Researcher: The target is an SCP2 domain-containing protein, possibly just one domain of it: MPADDANPATMEPREFALLVKNTPTSELRRMMRGEKRTAVLDELFARMPSVFRAERARGLEAVVHWNVGDRPDGGTDVYELVISGGRCAISARPDREPGLTLTLGAVDFLQLVTGNAHALALVMRGKMRTKGDLALTAKFPSLFDIPRAGRPAAGSA

The starting nanobody, numbered sequentially along its chain, is: QVQLQESGGGLVQAGGSLRLSCAASGNIDNILRMGWYRQAPGKERELVASITYRGATYYADSVKGRFTISRDNAKNTVYLQMNSLKPEDTAVYYCAAGIYDNGDTYRPSLGYFNYWGQGTQVTVSS

The predicted pose of the binder on its target:
């Protein structure tokens, strides 16, 4: 399946993760600079709360902004995730002051949320910038159970 | 809780137009997408069009170029402009909204939706 025809809204999460794993970076970049960018990002963020581990976030109150780059016009799209009262949700508008801002390109974002890249490695290689609360930054990756390509989801094992 | 109120259905001759509206009320701050499904008698419900809060749209192939979905964020209302209507467009049209948090079971699909309106009949006569 060519990357231009891929849509996470019509694919099982593992199927999409495998496609991202097996697609050259240049092709993923072309997809994320095209008309499918917003639909792909909106779907991936819509599913992000479903993998949230509330038990690891006891007492956590946080606003996280995701700045996803690689737009055709050189800008970023901002998505807001709110953690409060054991709940995790994506806001319709990124109107709150963030305690943590994560900035990365769209291809690196695809790799991250499909389990094909690790958050710490992206930061160490300068592919993801973090700004804000250091404790939250260090803890944030552990708050989500992202299925990796080729591994069963937690509920299927 | 979210409530969806549809309007704009009716009877129209082939080639005509209708505009459906769906107003969302209640806890609307987390609506990430809204859309329209339709179901003709004896057929499965199908996604017709959807729009995300950022304006990303989807259209079924059968309506592409004839139907336009749009959103008025100030009114929390989505519209479906249906032009060049055909008898095969006859169905009950349902507004739907997607709100997702860690309490929802996510299922991959174009426009998985967890809130539904009551439906409005569209009948296209030849």
């Amino acid at each position: 399946m060519p990357a231009d025809d891929a849509n996470p809204a019509t694919m099982e999460p593992r199927e999409f993760a495998l496609l991202v794993k097996n697609t050259p970076t240049s092709e993923l970049r072309r997809m994320m600079r095209g008309e499918k960018r917003t639909a792909v990002l909106d779907e991936l963020f819509a599913r992000m709360p479903s993998v949230f581990r509330a038990e690891r976030a006891r007492g956590l109150e946080a606003v996280v902004h995701w700045n996803v780059g690689d737009r055709p016009d050189g800008g970023t799209d901002v998505y807001e995730l709110v953690i409060s009262g054991g709940r995790c949700a994506i806001s319709a508008r990124p109107d709150r002051e963030p305690g943590l801002t994560l900035t990365l390109g769209a291809v690196d974002f695809l790799q991250l949320v499909t389990g094909n890249a690790h958050a710490l490695a992206l930061v160490m290689r300068g592919k993801m910038r973090t700004k804000g609360d250091l404790a939250l930054t260090a803890k944030f990756p552990s708050l989500f159970d992202i299925p990796r390509a080729g591994r069963p989801a937690a509920g299927s094992a | 809780q979210v409530q969806l109120q549809e309007s704009g259905g009716g009877l129209v001759q082939a080639g005509g137009s209708l505009r459906l509206s769906c107003a969302a009320s209640g806890n609307i701050d987390n609506i990430l997408r809204m859309g329209w499904y339709r179901q003709a008698p004896g057929k499965e419900r199908e996604l017709v069009a959807s729009i995300t809060y950022r304006g990303a749209t989807y259209y079924a192939d059968s309506v592409k170029g004839r139907f336009t979905i749009s959103r008025d964020n100030a009114k929390n209302t989505v519209y479906l402009q249906m032009n060049s209507l055909k008898p095969e467009d006859t169905a009950v049209y349902y507004c739907a909204a997607g709100i997702y948090d860690n309490g929802d079971t996510y299922r991959p699909s174009l426009g998985y939706f967890n809130y539904w309106g009551q439906g409005t009949q569209v009948t296209v006569s030849s």

Modeller: All structures and effects on binding here are a model's computed guesses, plausible but not measured.

Researcher: Is T52Y, in CDR2, an upgrade over the starting nanobody?

Modeller: No, it's a large predicted downgrade. The binder's T52 sits against the target's helical D42 and hydrogen-bonds to it. With tyrosine, no reliable complex emerges. A small hydroxyl side chain suits that carboxylate, and the ring is probably too bulky.

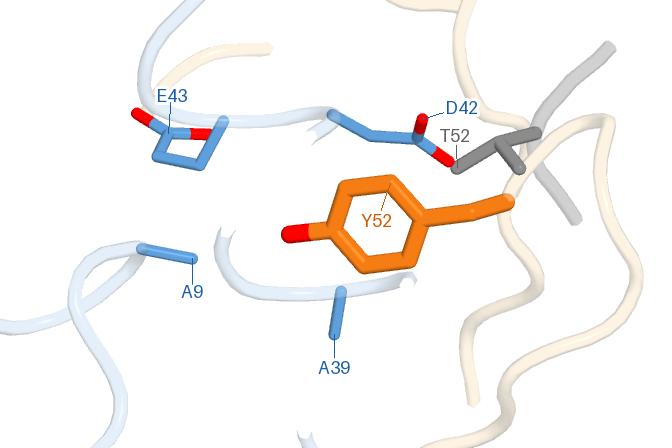
T52Y near target A39, D42 and E43, with the old side chain gray, the new one orange and target residues blue. These views use one predicted model apiece and draw its polar contacts as dashes; the text counts only contacts that most of the models share.

Researcher: What impact do A56P in CDR2 and Y100D in CDR3 have on binding strength?

Modeller: Predicted strength drops sharply, and the start remains the current lead. Binder A56 rests on target T38 and A39, and Y100 covers target A46. The mutant has no dependable placement. Proline may strain the loop, or aspartate may be a poor cover for a methyl group; the pair can't be separated.

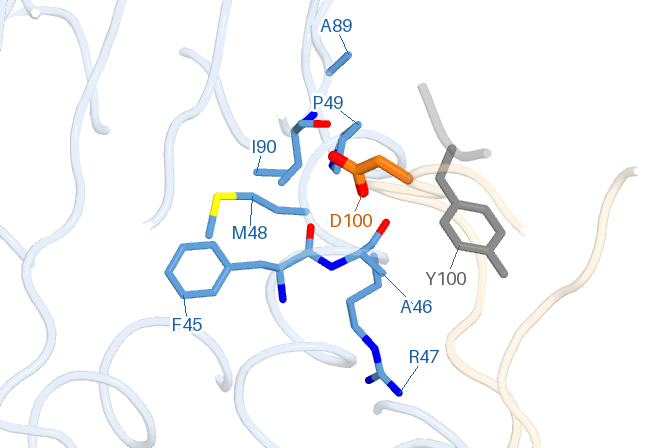
Y100D, laid onto the earlier pose, near target A46, R47 and P49.

Researcher: How do P108R and S109F, in CDR3, change affinity?

Modeller: They probably lower it. Binder P108 lies against target M11 and E12, while arginine touches T10 and bonds to A9's backbone instead. Binder S109 gives up its backbone bond to A9 as phenylalanine settles against target E43 and A46, and binder Y106 loses its hydrogen bond to E43. The larger side chains seem to displace useful contacts.

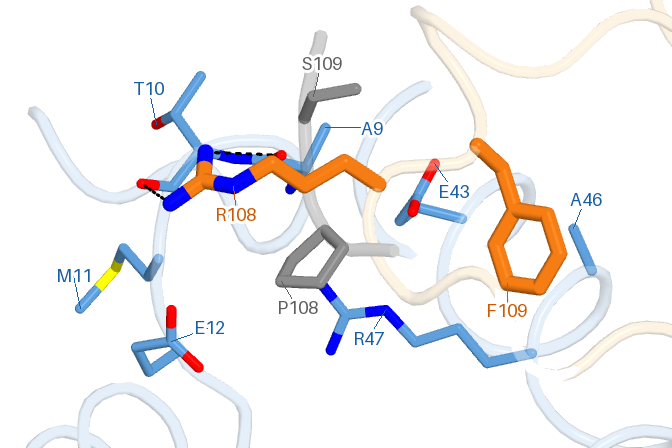
P108R and S109F with target A9 to E12, E43 and A46.

Researcher: Would the mutant with L32W in CDR1 and Y100N bind less well than the current lead?

Modeller: Yes, far less well, the model predicts. Binder L32 fits against the target's helical A46 and strand residue I90, and Y100 also meets A46. The mutant finds no trustworthy pose. Tryptophan could crowd this greasy patch, or asparagine leave it poorly covered.

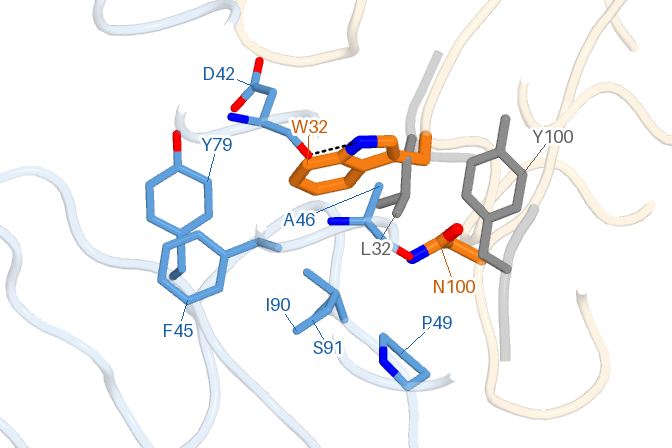
L32W and Y100N around target F45, A46 and I90.

Researcher: If N102G in CDR3 were the only difference, would binding stay the same?

Modeller: No, it is expected to fall steeply. Binder N102 nestles against target F52 and R87 and hydrogen-bonds to the backbone of G86 and C88, at a strand's edge. Glycine removes the amide and adds flexibility, which probably explains why the model can no longer place the binder with confidence.

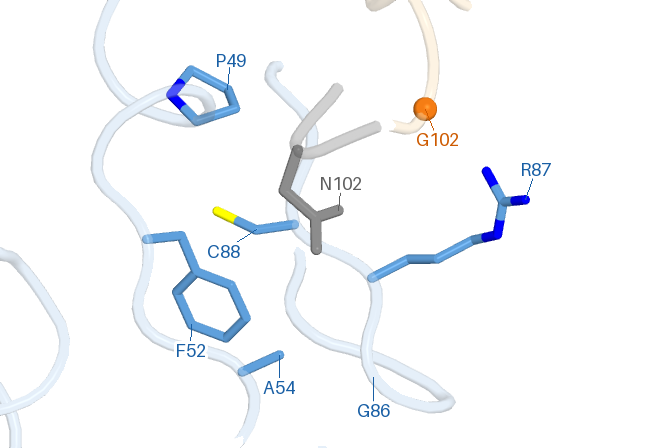
N102G, laid onto the earlier pose, beside target F52, G86, R87 and C88.

Researcher: Is D101T, in CDR3, an upgrade?

Modeller: Yes, it's a predicted upgrade and becomes the current lead. Binder D101 forms a salt bridge with target R87, whereas threonine simply leans on it. Binder S109 gains hydrogen bonding to target E43, while P108 leaves M11 and E12. The salt bridge is evidently dispensable, perhaps because a resettled loop matters more.

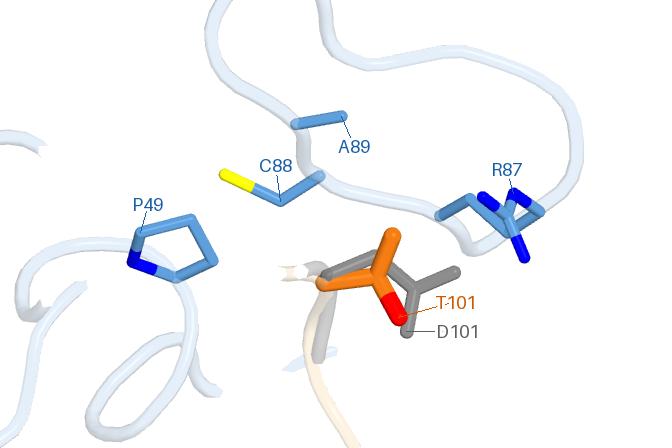
D101T beside target R87, C88 and A89.

Researcher: What do L32Q and the CDR3 mutation Y106P do to binding strength?

Modeller: It decreases in the prediction. Glutamine keeps binder L32's contacts with target A46 and I90 and adds a bond to I90's backbone. Proline lies against target S50 and V51, giving up binder Y106's hydrogen bonds to E43 and R47. Binder N102 also loses its backbone pairing with target C88. Proline may distort the loop, though glutamine could share the blame.

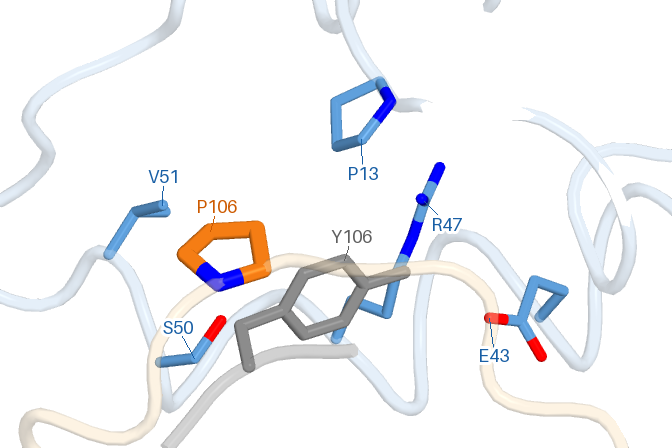
Y106P with target E43, R47, S50 and V51.

Researcher: How does Y106G alone change affinity?

Modeller: It probably lowers it greatly. The binder's tyrosine lies along target R47 and S50, but glycine keeps no stable contact, and binder P108 slips off target T10. A new backbone bond from binder L110 to target E43 doesn't compensate. The position seems to need a side chain against this helix.

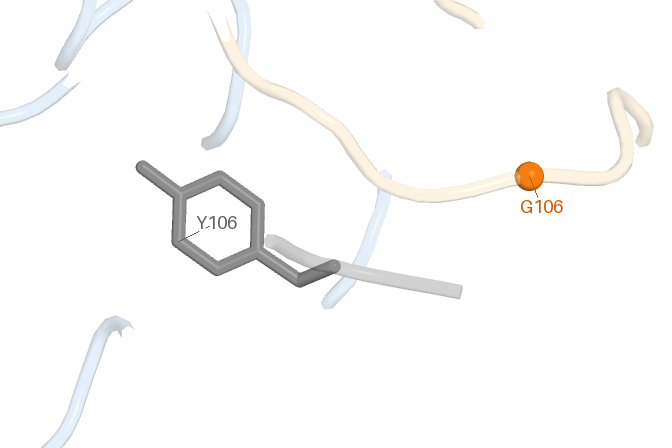
Y106G, with the old binder laid onto the new pose and no target residue near enough to draw.

Researcher: Would Y53F in CDR2 with D104Y in CDR3 bind less well than the current lead?

Modeller: No, the pair is predicted to bind better and is carried forward. Binder Y53 touches target A92 and R93; phenylalanine keeps A92 and reaches D42 and Y79, perhaps tucking in more easily without a hydroxyl. Binder D104 only grazes target S50, while tyrosine rests on it and bonds to A46's backbone. The gain comes despite binder R54 losing a salt bridge to target D42, and neither mutation can claim it alone.

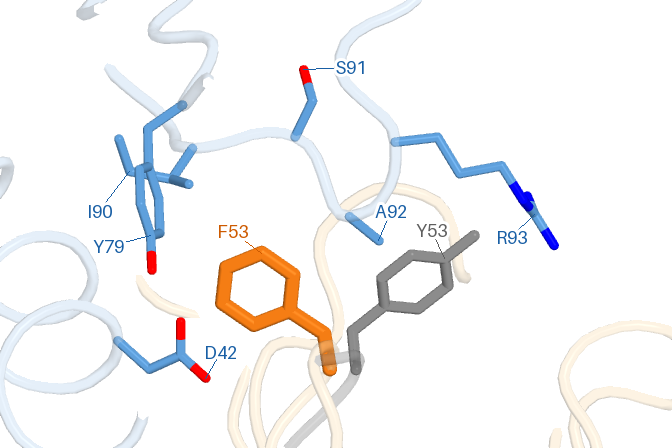
Y53F among target D42, Y79, A92 and R93.

Researcher: With Y106L and P108V as the only differences, would binding remain the same?

Modeller: No, it is expected to increase, making this the current lead. Leucine drops binder Y106's hydrogen bonds to target P8 and E43, but lies against A46 and R47, with its backbone bonding to S50. Valine keeps binder P108's contacts with target T10 and E12, losing M11. The backbones of binder Y104 and R107 now bond to target S50 and R47 respectively, though Y104's earlier contacts go. Together the mutations may seat CDR3 better along the helix.

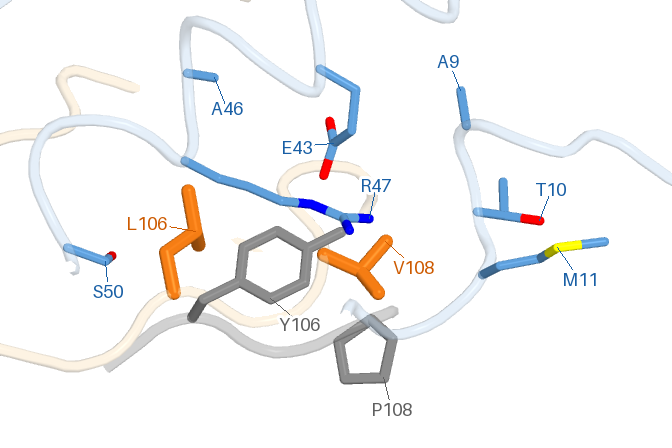
Y106L and P108V with target T10, A46, R47 and S50.

Researcher: Is D29H, in CDR1, an upgrade?

Modeller: No, it's a modelled downgrade. Binder D29 pairs backbone to backbone with the target's loop residue A92. Histidine instead bonds to target E80, S91 and R93 and touches D95. Meanwhile binder F53 leaves target D42 and I90, and Y104 loses its bond to S50. The new contacts seem to pull the binder off better ones.

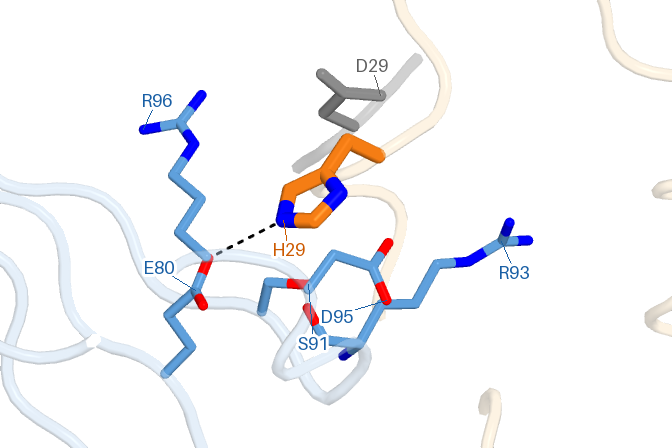
D29H near target E80, S91, R93 and D95.

Researcher: What is the impact of N102D on binding strength?

Modeller: A large predicted decrease, with no credible pose. Binder N102's amide can donate hydrogen bonds to the backbone at target G86 and C88. Aspartate has nearly the same shape but cannot donate, and would put a charge beside target F52. Together with the glycine result, this suggests the amide itself matters.

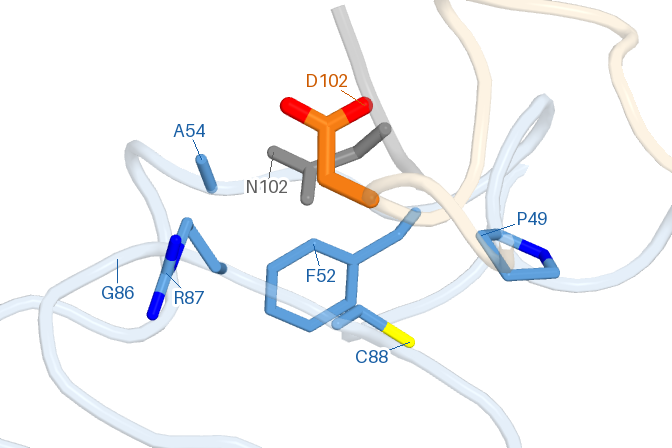
N102D, laid onto the earlier pose, beside target F52, G86, R87 and C88.

Researcher: How do L32E and the CDR2 mutation R54K change affinity?

Modeller: They probably lower it a great deal. Glutamate abandons binder L32's patch on target A46 and I90 for S91, A92 and a salt bridge with R93. Lysine stays on target Y79 but trades binder R54's contacts with D42 and V78's backbone for A92 and a salt bridge with D77. The whole pose shifts, and the charge pairs apparently can't repay the lost fit.

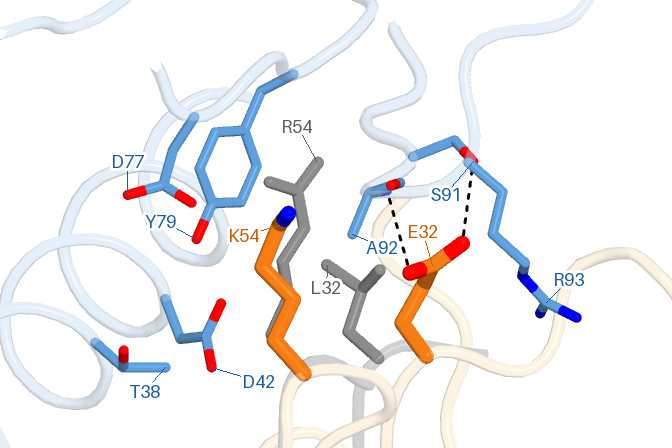
R54K and L32E with target D77, Y79, S91, A92 and R93.

Researcher: Would I31L in CDR1 with Y104V bind less well?

Modeller: Yes, much less well by prediction. Binder residue 31 only brushes target A92 either way. Valine loses binder Y104's backbone bond to target S50, while binder F53 comes off target D42 and I90, and L106 off A46. Either mutation may reshape its loop, but their own slight contacts don't explain so large a drop.

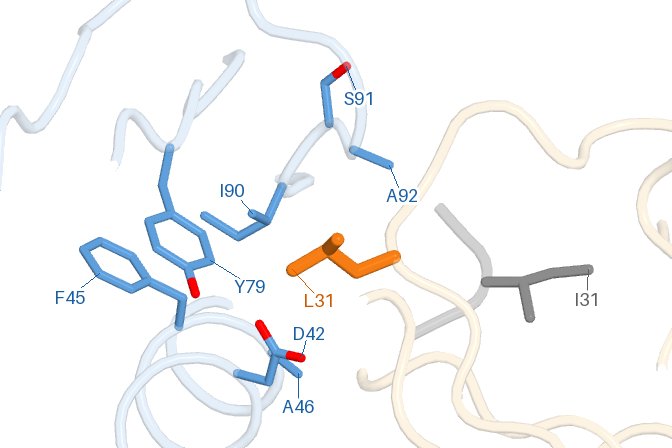
I31L, with the old binder laid onto the new pose, near target Y79, I90 and A92.

Researcher: If N30D in CDR1 and Y100F were the only differences, would binding hold steady?

Modeller: No, computed binding decreases sharply. Binder N30 hydrogen-bonds to the backbone of target I90, which aspartate merely skims. Phenylalanine still covers target A46, as Y100 does. Binder F53, Y104 and L106 also lose contacts. A missing amide donor is a plausible cause, but the missing hydroxyl can't be excluded.

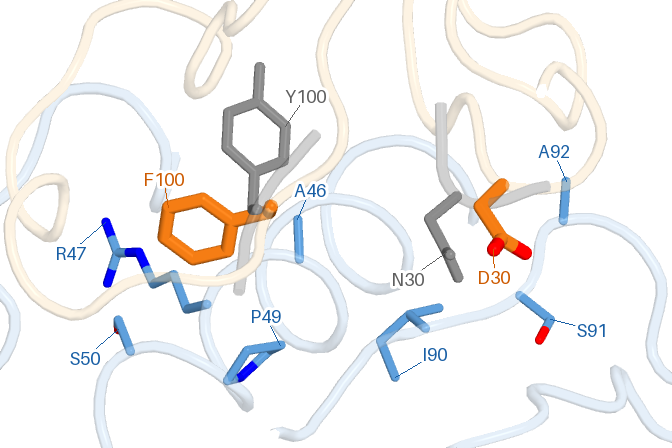
Y100F and N30D with target A46, I90 and S91.

Researcher: Which design comes out best overall?

Modeller: The one carrying Y53F, D101T, D104Y, Y106L and P108V. It has a confidently modelled interface and is predicted to bind far better than the start: QVQLQESGGGLVQAGGSLRLSCAASGNIDNILRMGWYRQAPGKERELVASITFRGATYYADSVKGRFTISRDNAKNTVYLQMNSLKPEDTAVYYCAAGIYTNGYTLRVSLGYFNYWGQGTQVTVSS

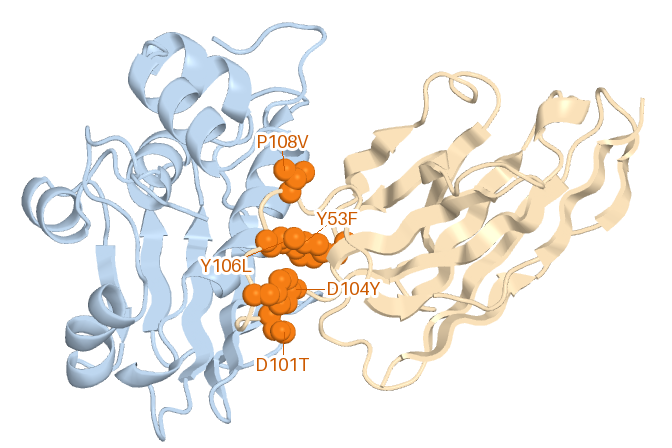
The final complex, target pale blue and binder pale orange, with side chains that differ from the start as orange spheres.

Researcher: What does this target want from a binder?

Modeller: The predictions favor well-fitted nonpolar side chains across its helix and neighbouring strands: binder L32 and Y100 over target A46, F53 against Y79 and I90, and L106 along A46 and R47, with V108 beside T10 and E12. They also favor precise polar partners: the binder's N102 amide at target G86 and C88, small T52 at D42, and neutral T101 near R87. The best design also keeps binder N30 at target I90's backbone, R33 at E43 and R54 against D42 and Y79.

Single mutations argue against bulk at binder position 52, glycine at 102 or 106, aspartate at 102 and histidine at 29. Evidence at the other altered positions is less direct, since those mutations come in pairs. New salt bridges or hydrogen bonds bring no predicted gain here when the existing fit is lost along the way.